# Side-chain swaps in a minibinder against a DUF7793 domain-containing protein

The target is a DUF7793 domain-containing protein from a Flavobacteriales bacterium.

Target sequence: MLPAMPRAAHAPYELWREDGLLRVELTAQARIGRWEMCELIRLAEAMDPQGSMPLLVMLGPQVRVSPDARTLLVRCSKRRGRAVAFIAAELADRLQGEFFLRFHKPAFPFRVCAEVHEALAWIARWKPQLMPLPRSPSDC

Starting binder sequence: QSPFEELLDAVPGGILRFANLKDETGDGVFLRVEATMADGRVITLQVPPTVSFNEIFRRIRRAVRELLQ

Structure prediction before any mutation:
Amino acid sequence: MLPAMPRAAHAPYELWREDGLLRVELTAQARIGRWEMCELIRLAEAMDPQGSMPLLVMLGPQVRVSPDARTLLVRCSKRRGRAVAFIAAELADRLQGEFFLRFHKPAFPFRVCAEVHEALAWIARWKPQLMPLPRSPSDC
Amino acid sequence: QSPFEELLDAVPGGILRFANLKDETGDGVFLRVEATMADGRVITLQVPPTVSFNEIFRRIRRAVRELLQ
């Protein structure tokens, strides 16, 4: 039996596929912990089993990604290798991405951007042939 | 062809969005799937987190087909 439908539910993220990209929008003030990150990774894997599709991440203001979630992302990304563009309008939110880039040093291509068009231009540099090899799905 | 790709064939020119939700009590988490078709019609389904993503894709595809005839 399904519980009653949530009214005015707060979704920490929305994920979809459009124009050859995986897109994630993180809701303002969302807290992305290990569980949310694992869900996102598994859903992205189901929507792109080849692991070749670039990911566009759009942050609402004041989103927080926990250290456990960042660690999980780095661990899982070594097996997938997709390009990730990280977009945040506010400087404080972009600094989260810059810190991740500088100190966690993800093995996948990762870029911090202020605007969507900047991210799209960077992603356009990543050709499909950069990911032609088959890859095993990873468990999270 | 994967179940997700089969779903995309049923929603040509459309967009599928996935979001998680908590129920009114805050105890459960549900995956909301929203299919927006090219003609603007929207199908929404909410499923418990125990349902596999491939099964979710199949359920949405079935709902779209039944709605469109």

Every structure shown here, and every gain, loss or tie in binding, is computed rather than measured.

1. Carrying E34D/F53W, the binder is predicted to bind far better than the starting design, our first reference. The start has no reliable docked arrangement, whereas the mutant sets W53, in its second helix, against the target's helical residues R42, L43 and A46. D34, in the binder's second strand, makes no lasting contact. Because the swaps arrive together, neither can take the credit alone. This mutant becomes the reference.

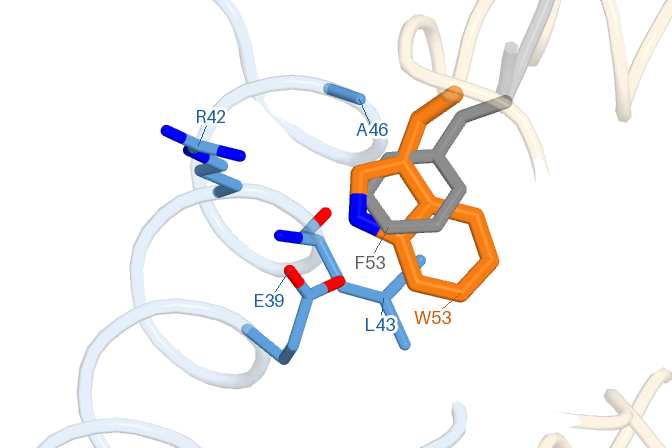
F53W beside target E39, R42, L43 and A46, with the old side chain in gray, the new one in orange and target residues in blue. Throughout, dashed lines are the polar contacts of just the one model drawn; the description keeps to bonds found in a majority of the models.

2. Consider E5K, which greatly worsens predicted binding. E5, in the binder's first helix, has no steady partner in this comparison, yet with lysine the complex can no longer be placed with confidence. Target R17 lies nearby, so reversing the charge may turn attraction into repulsion. E5 stays.

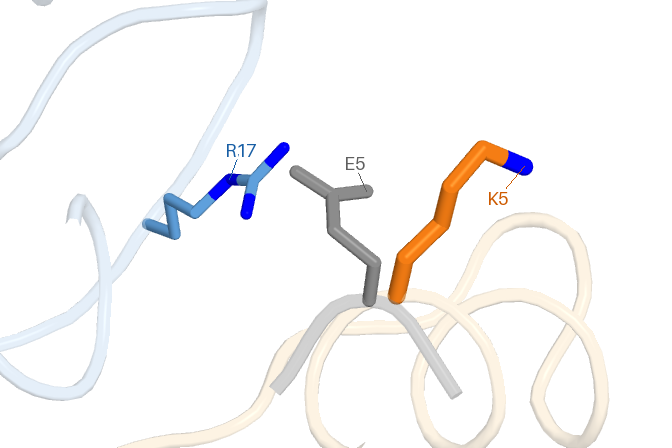
E5K shown with target R17.

3. Once N20T is introduced, the binder is expected to hold the target more tightly. In the binder's first strand, N20 both hydrogen-bonds to target Y13 and rests against it; threonine keeps only the hydrogen bond. A salt bridge between binder R17 and target E25 also disappears, so the contacts do not explain the gain. Threonine's preference for strands may contribute. T20 joins the reference.

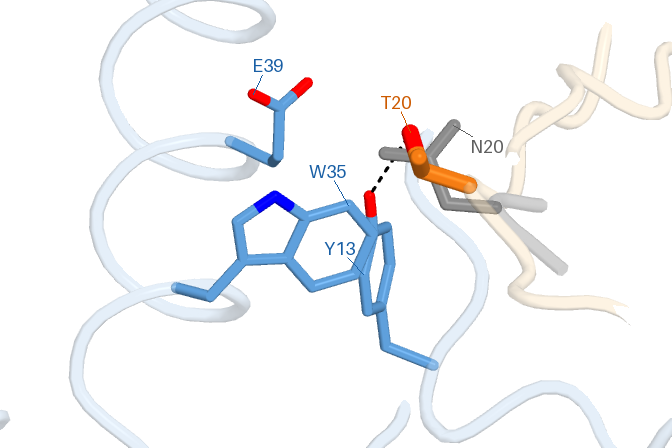
N20T shown with target Y13, W35 and E39.

4. The binder bearing I15V is predicted to underperform the reference. From a binder loop, I15 reaches both W16 and E18 on a target strand. Valine, one carbon smaller, reaches only W16, which suggests that the extra length is useful. I15 is kept.

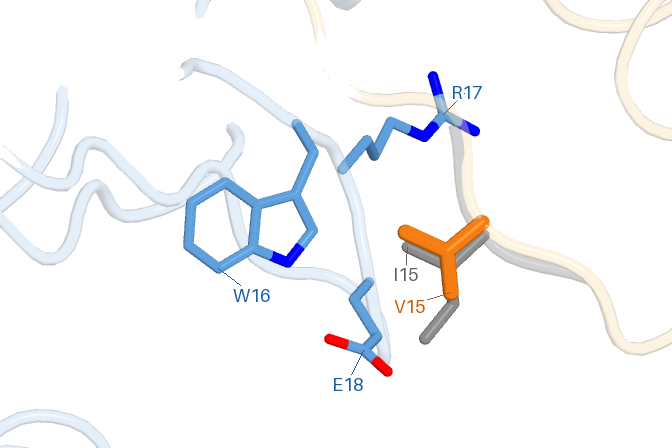
I15V shown with target W16, R17 and E18.

5. If we introduce L16E, what we see is much looser predicted binding. L16, in the same binder loop, only grazes target L15, W16 and R17, but glutamate leaves no dependable binding mode. A charge may be costly in this spot, or leucine may help shape the loop. The reference is unchanged.

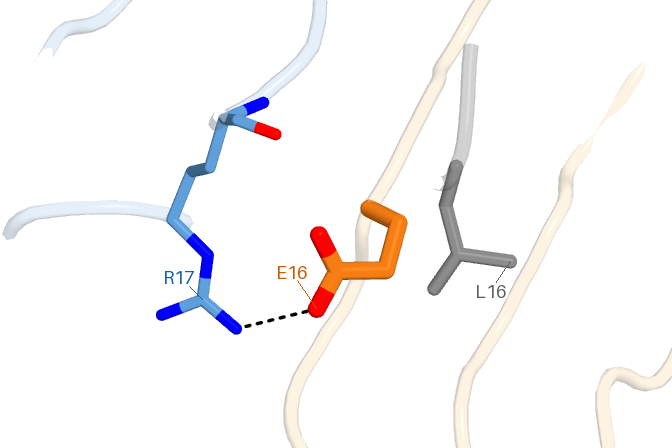
L16E shown with target R17.

6. Against the reference, R32E/L45E loses heavily on computed binding. R32, in the binder's second strand, forms a salt bridge with target E14, while L45, in the third, has no regular contact with the target. The mutant fails to dock convincingly. E32 could repel target E14, and E45 could disturb the binder's fold, but the two effects cannot be separated. Both swaps are dropped.

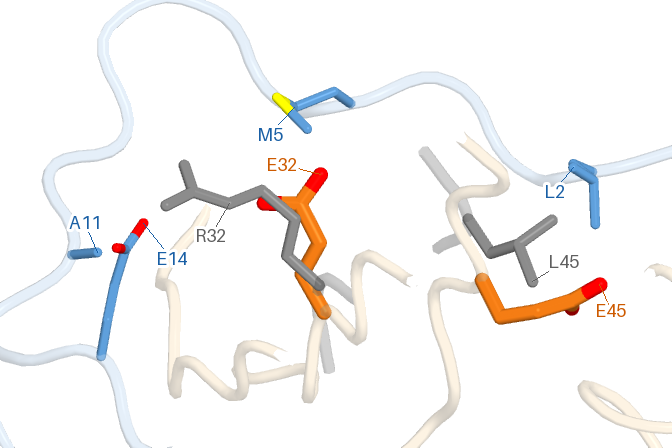
R32E/L45E laid onto the earlier design's pose, with target L2, M5, A11 and E14.

7. With L16D/R32F, the binder is severely impaired in modelled binding relative to the reference. Its placement becomes uncertain, where before L16 brushed the target strand and R32 paired with target E14. Phenylalanine cannot form that salt bridge, and aspartate repeats the negative charge of mutant 5, so either swap could be responsible. Neither is kept.

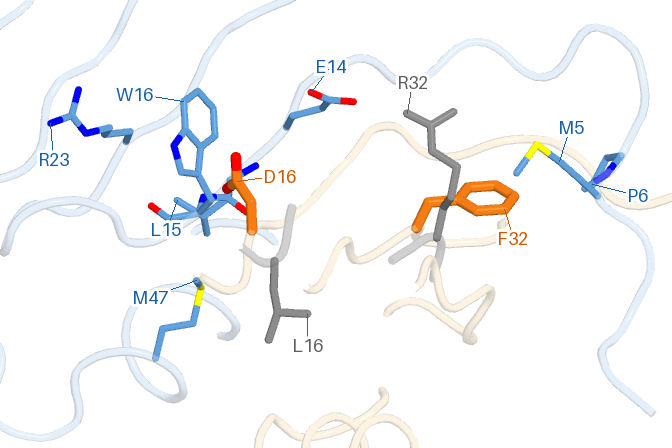
L16D/R32F laid onto the earlier design's pose, with target residues including E14, L15, W16 and M47.

8. Take F4S, which sharply weakens predicted binding. F4, in the binder's first helix, lies against target R17 and M47, whereas serine meets target P49 instead. The mutant also lacks a salt bridge from binder E5 to target R17 and a contact from binder F57 to target L43. A small polar group probably cannot replace the ring's broad nonpolar face, and the loss seems to spread to other contacts. F4 remains.

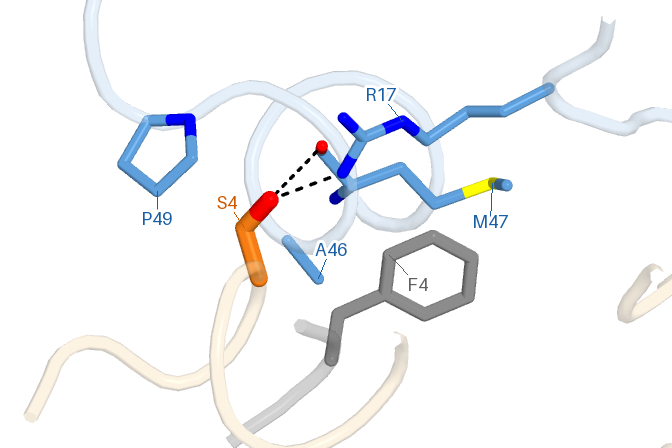
F4S shown with target R17, A46, M47 and P49.

9. Once F4Y/L45I is in place, the binder is expected to bind more loosely. Y4 retains phenylalanine's contacts with target R17 and M47, and binder position 45 still has no steady target partner. Binder R17 gains packing against target E14, while the salt bridge from binder E5 to target R17 is lost. That loss may matter, though this pair alone cannot show which swap is responsible. The reference stands.

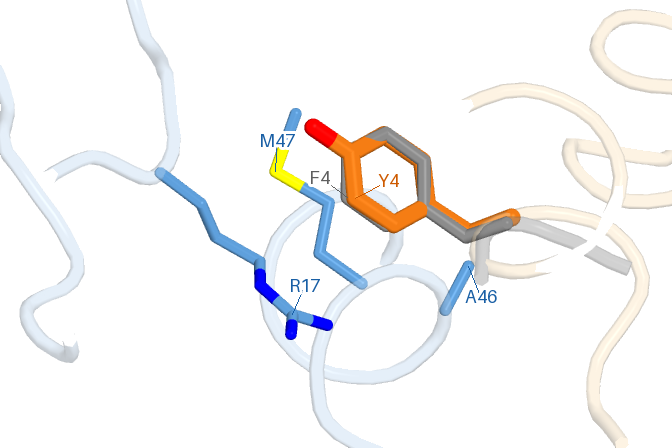
The F4Y swap of this pair, shown with target R17, A46 and M47.

10. The binder bearing R17Q falls far below the reference in predicted binding. Binder R17, in the first strand, forms a salt bridge with target E14 and leans on target W16. With glutamine, no trustworthy complex emerges. Arginine probably suits this site because it offers both a positive charge for the acid and a long side chain for the aromatic ring. It is retained.

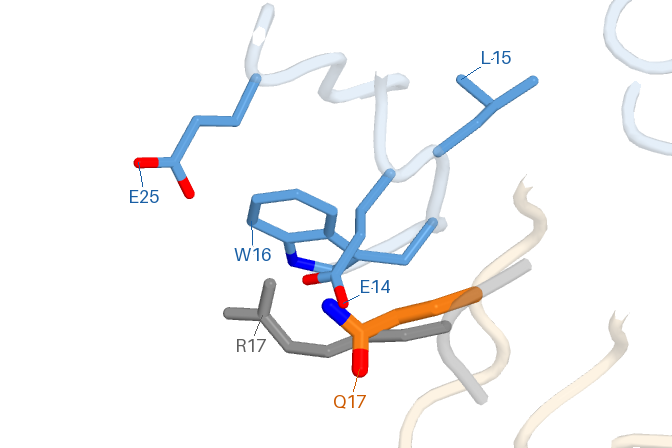
R17Q laid onto the earlier design's pose, with target E14, L15, W16 and E25.

11. If we introduce F4Y alone, we see much looser computed binding. Either ring contacts target R17 and M47, so the contacts leave the drop unexplained; perhaps the added hydroxyl is poorly accommodated. Since mutant 9 suffers less, L45I may partly offset the harm there. The reference keeps F4.

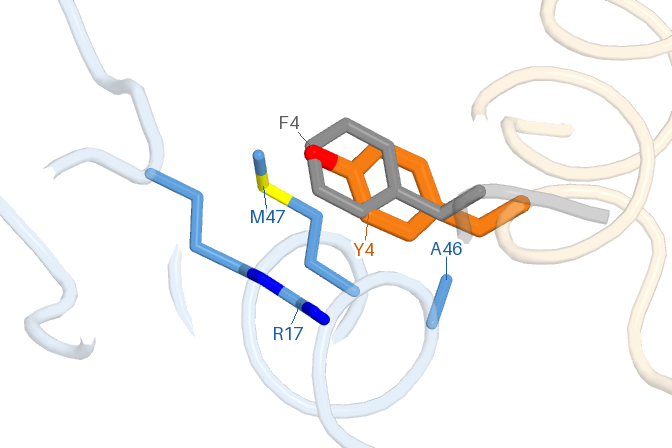
F4Y alone, shown with target R17, A46 and M47.

12. Against the reference, W53F wins on predicted binding. Restoring phenylalanine in the second helix narrows this position's contacts from target R42, L43 and A46 to A46 alone, while binder A19 gains a contact with target Y13. The smaller ring may let the binder settle more comfortably. Tryptophan, though part of the large gain in mutant 1, is thus dispensable with D34 and T20 present. F53 is carried forward.

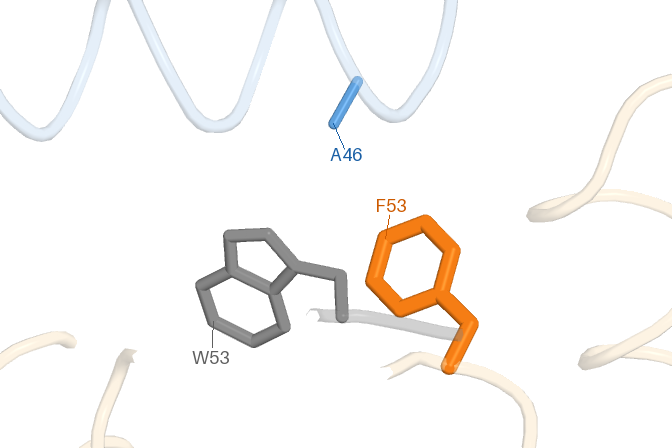
W53F, with the old binder laid onto the new pose, beside target A46.

13. Carrying L16I, the binder is predicted to be much weaker than the reference. Leucine here skims target L15 and W16, and isoleucine adds faint contacts with target R17 and M47. Farther along, binder T20 replaces A19 against target Y13, but loses its backbone hydrogen bond to Y13 and its contact with target E39. Since even a nonpolar isomer fares badly, charge cannot explain every loss at position 16. The loop may depend on leucine's particular shape, and L16 stays.

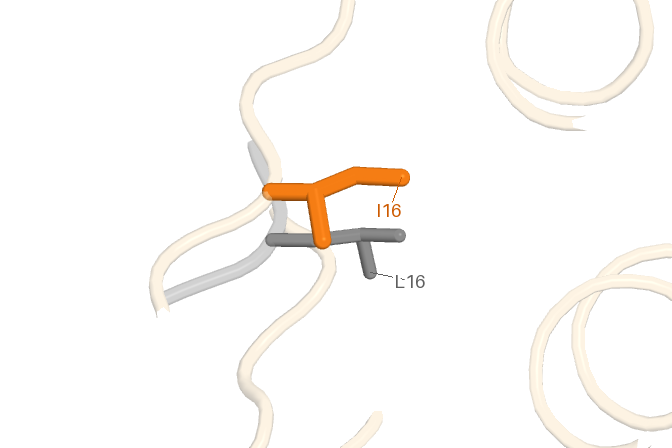
L16I, with no target residue close enough to be drawn.

14. Consider F18M/R32Y, which leaves predicted binding about the same. In the binder's first strand, M18 preserves the backbone-to-backbone hydrogen bond with target L15 and the nonpolar contacts with target L43 and M47. Y32 trades the salt bridge with target E14 for contact with target A8, and binder S2 now meets target P49. Both swaps may be harmless, or their effects may cancel. Neither is carried forward.

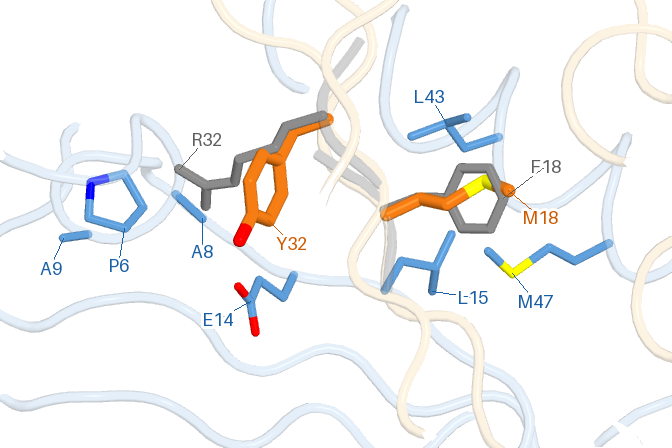
F18M/R32Y shown with target residues including A8, E14, L15, L43 and M47.

15. Once F4L is made, the binder is expected to grip the target far more loosely. Leucine keeps the contact with target M47 but not with target R17. The salt bridges from binder E5 to target R17 and from binder R32 to target E14 vanish, while binder F57 gains target M47 and binder T20 replaces A19 against target Y13. Alongside the serine and tyrosine results, this suggests that position 4 needs a flat, wholly nonpolar ring. F4 is kept.

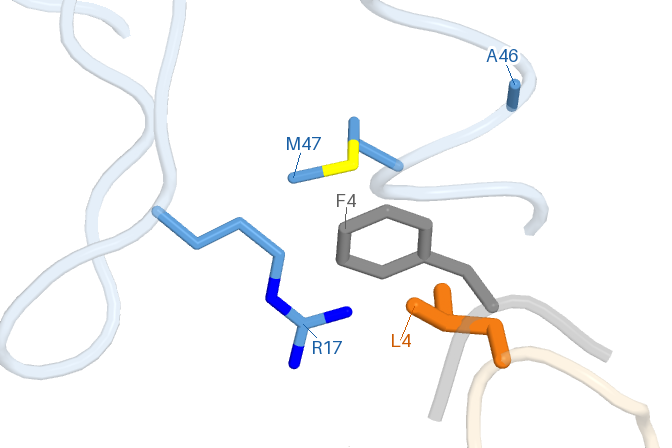
F4L shown with target R17, A46 and M47.

16. The binder bearing F53N trails the reference by a wide margin in modelled binding. Phenylalanine sits against target A46, whereas asparagine only brushes target R42 and L43. Binder A19 loses target Y13, and binder T20, though now resting on Y13, loses its backbone hydrogen bond to it and its contact with target E39. New contacts from binder L21 and K22 do not compensate. The target helix probably prefers a larger, nonpolar partner, and F53 stays.

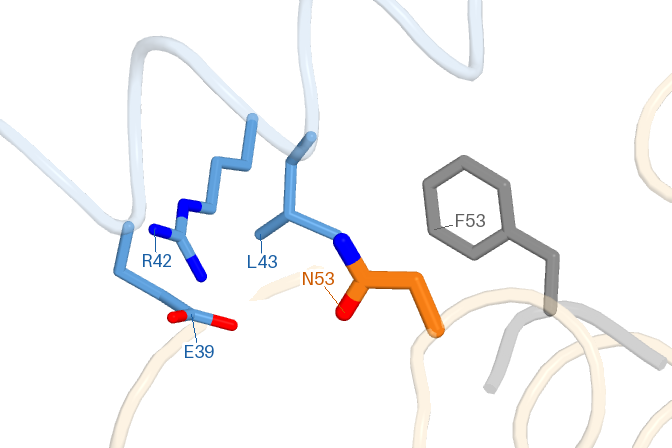
F53N, with the old binder laid onto the new pose, beside target E39, R42 and L43.

17. If we introduce G14K, what we see is tighter predicted binding. G14, in the binder's loop, has no persistent target contact, and lysine makes only a glancing one with target R17. Binder I15 loses target W16, and binder T20 replaces A19 against target Y13 while giving up its backbone hydrogen bond there. These contacts do not account for the gain; a less flexible loop or attraction to target E18 might. K14 joins the reference.

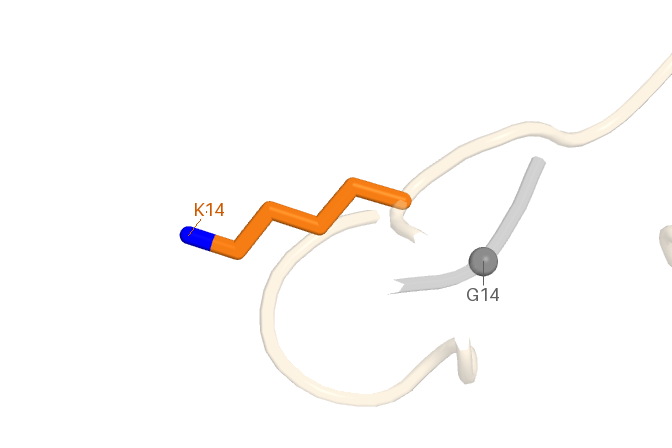
G14K, with no target residue close enough to be drawn.

The best design overall carries G14K/N20T/E34D. It has a confidently modelled interface and is predicted to bind far better than the start.

Final binder sequence: QSPFEELLDAVPGKILRFATLKDETGDGVFLRVDATMADGRVITLQVPPTVSFNEIFRRIRRAVRELLQ

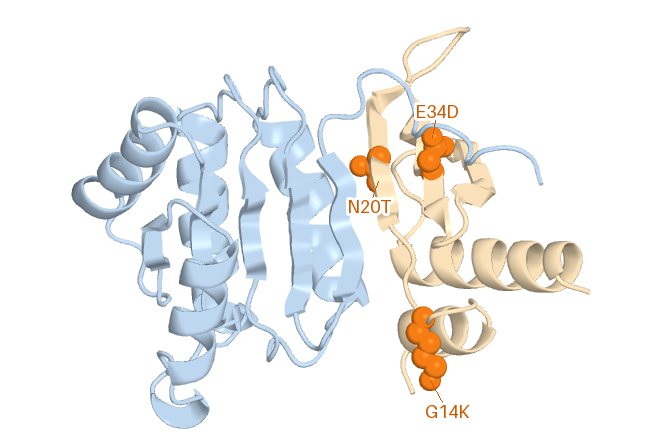
The whole final complex, with the target in pale blue, the binder in pale orange and the side chains that differ from the start as orange spheres.

The predictions favor a binder that lays its first strand along the target strand running from Y13 to E18. Binder position 17 is best served by arginine, which engages target E14 and W16, and position 20 by threonine, which hydrogen-bonds to target Y13. Binder F18 pairs its backbone with target L15 and covers target L43 and M47; methionine makes the same contacts, though it is tested only alongside another swap.

Around this strand, the predictions favor phenylalanine at binder position 4, against target R17 and M47, with acidic E5 beside it to pair with that arginine. At binder position 53, phenylalanine is preferred to tryptophan or asparagine, and together with F57 it covers target R42, L43 and A46. The binder's loop does best with K14, I15 and L16, although positions 14 and 16 make little direct contact. The swaps to avoid in the binder are serine, leucine or tyrosine at 4, lysine at 5, valine at 15, an acid or isoleucine at 16, glutamine at 17 and asparagine at 53.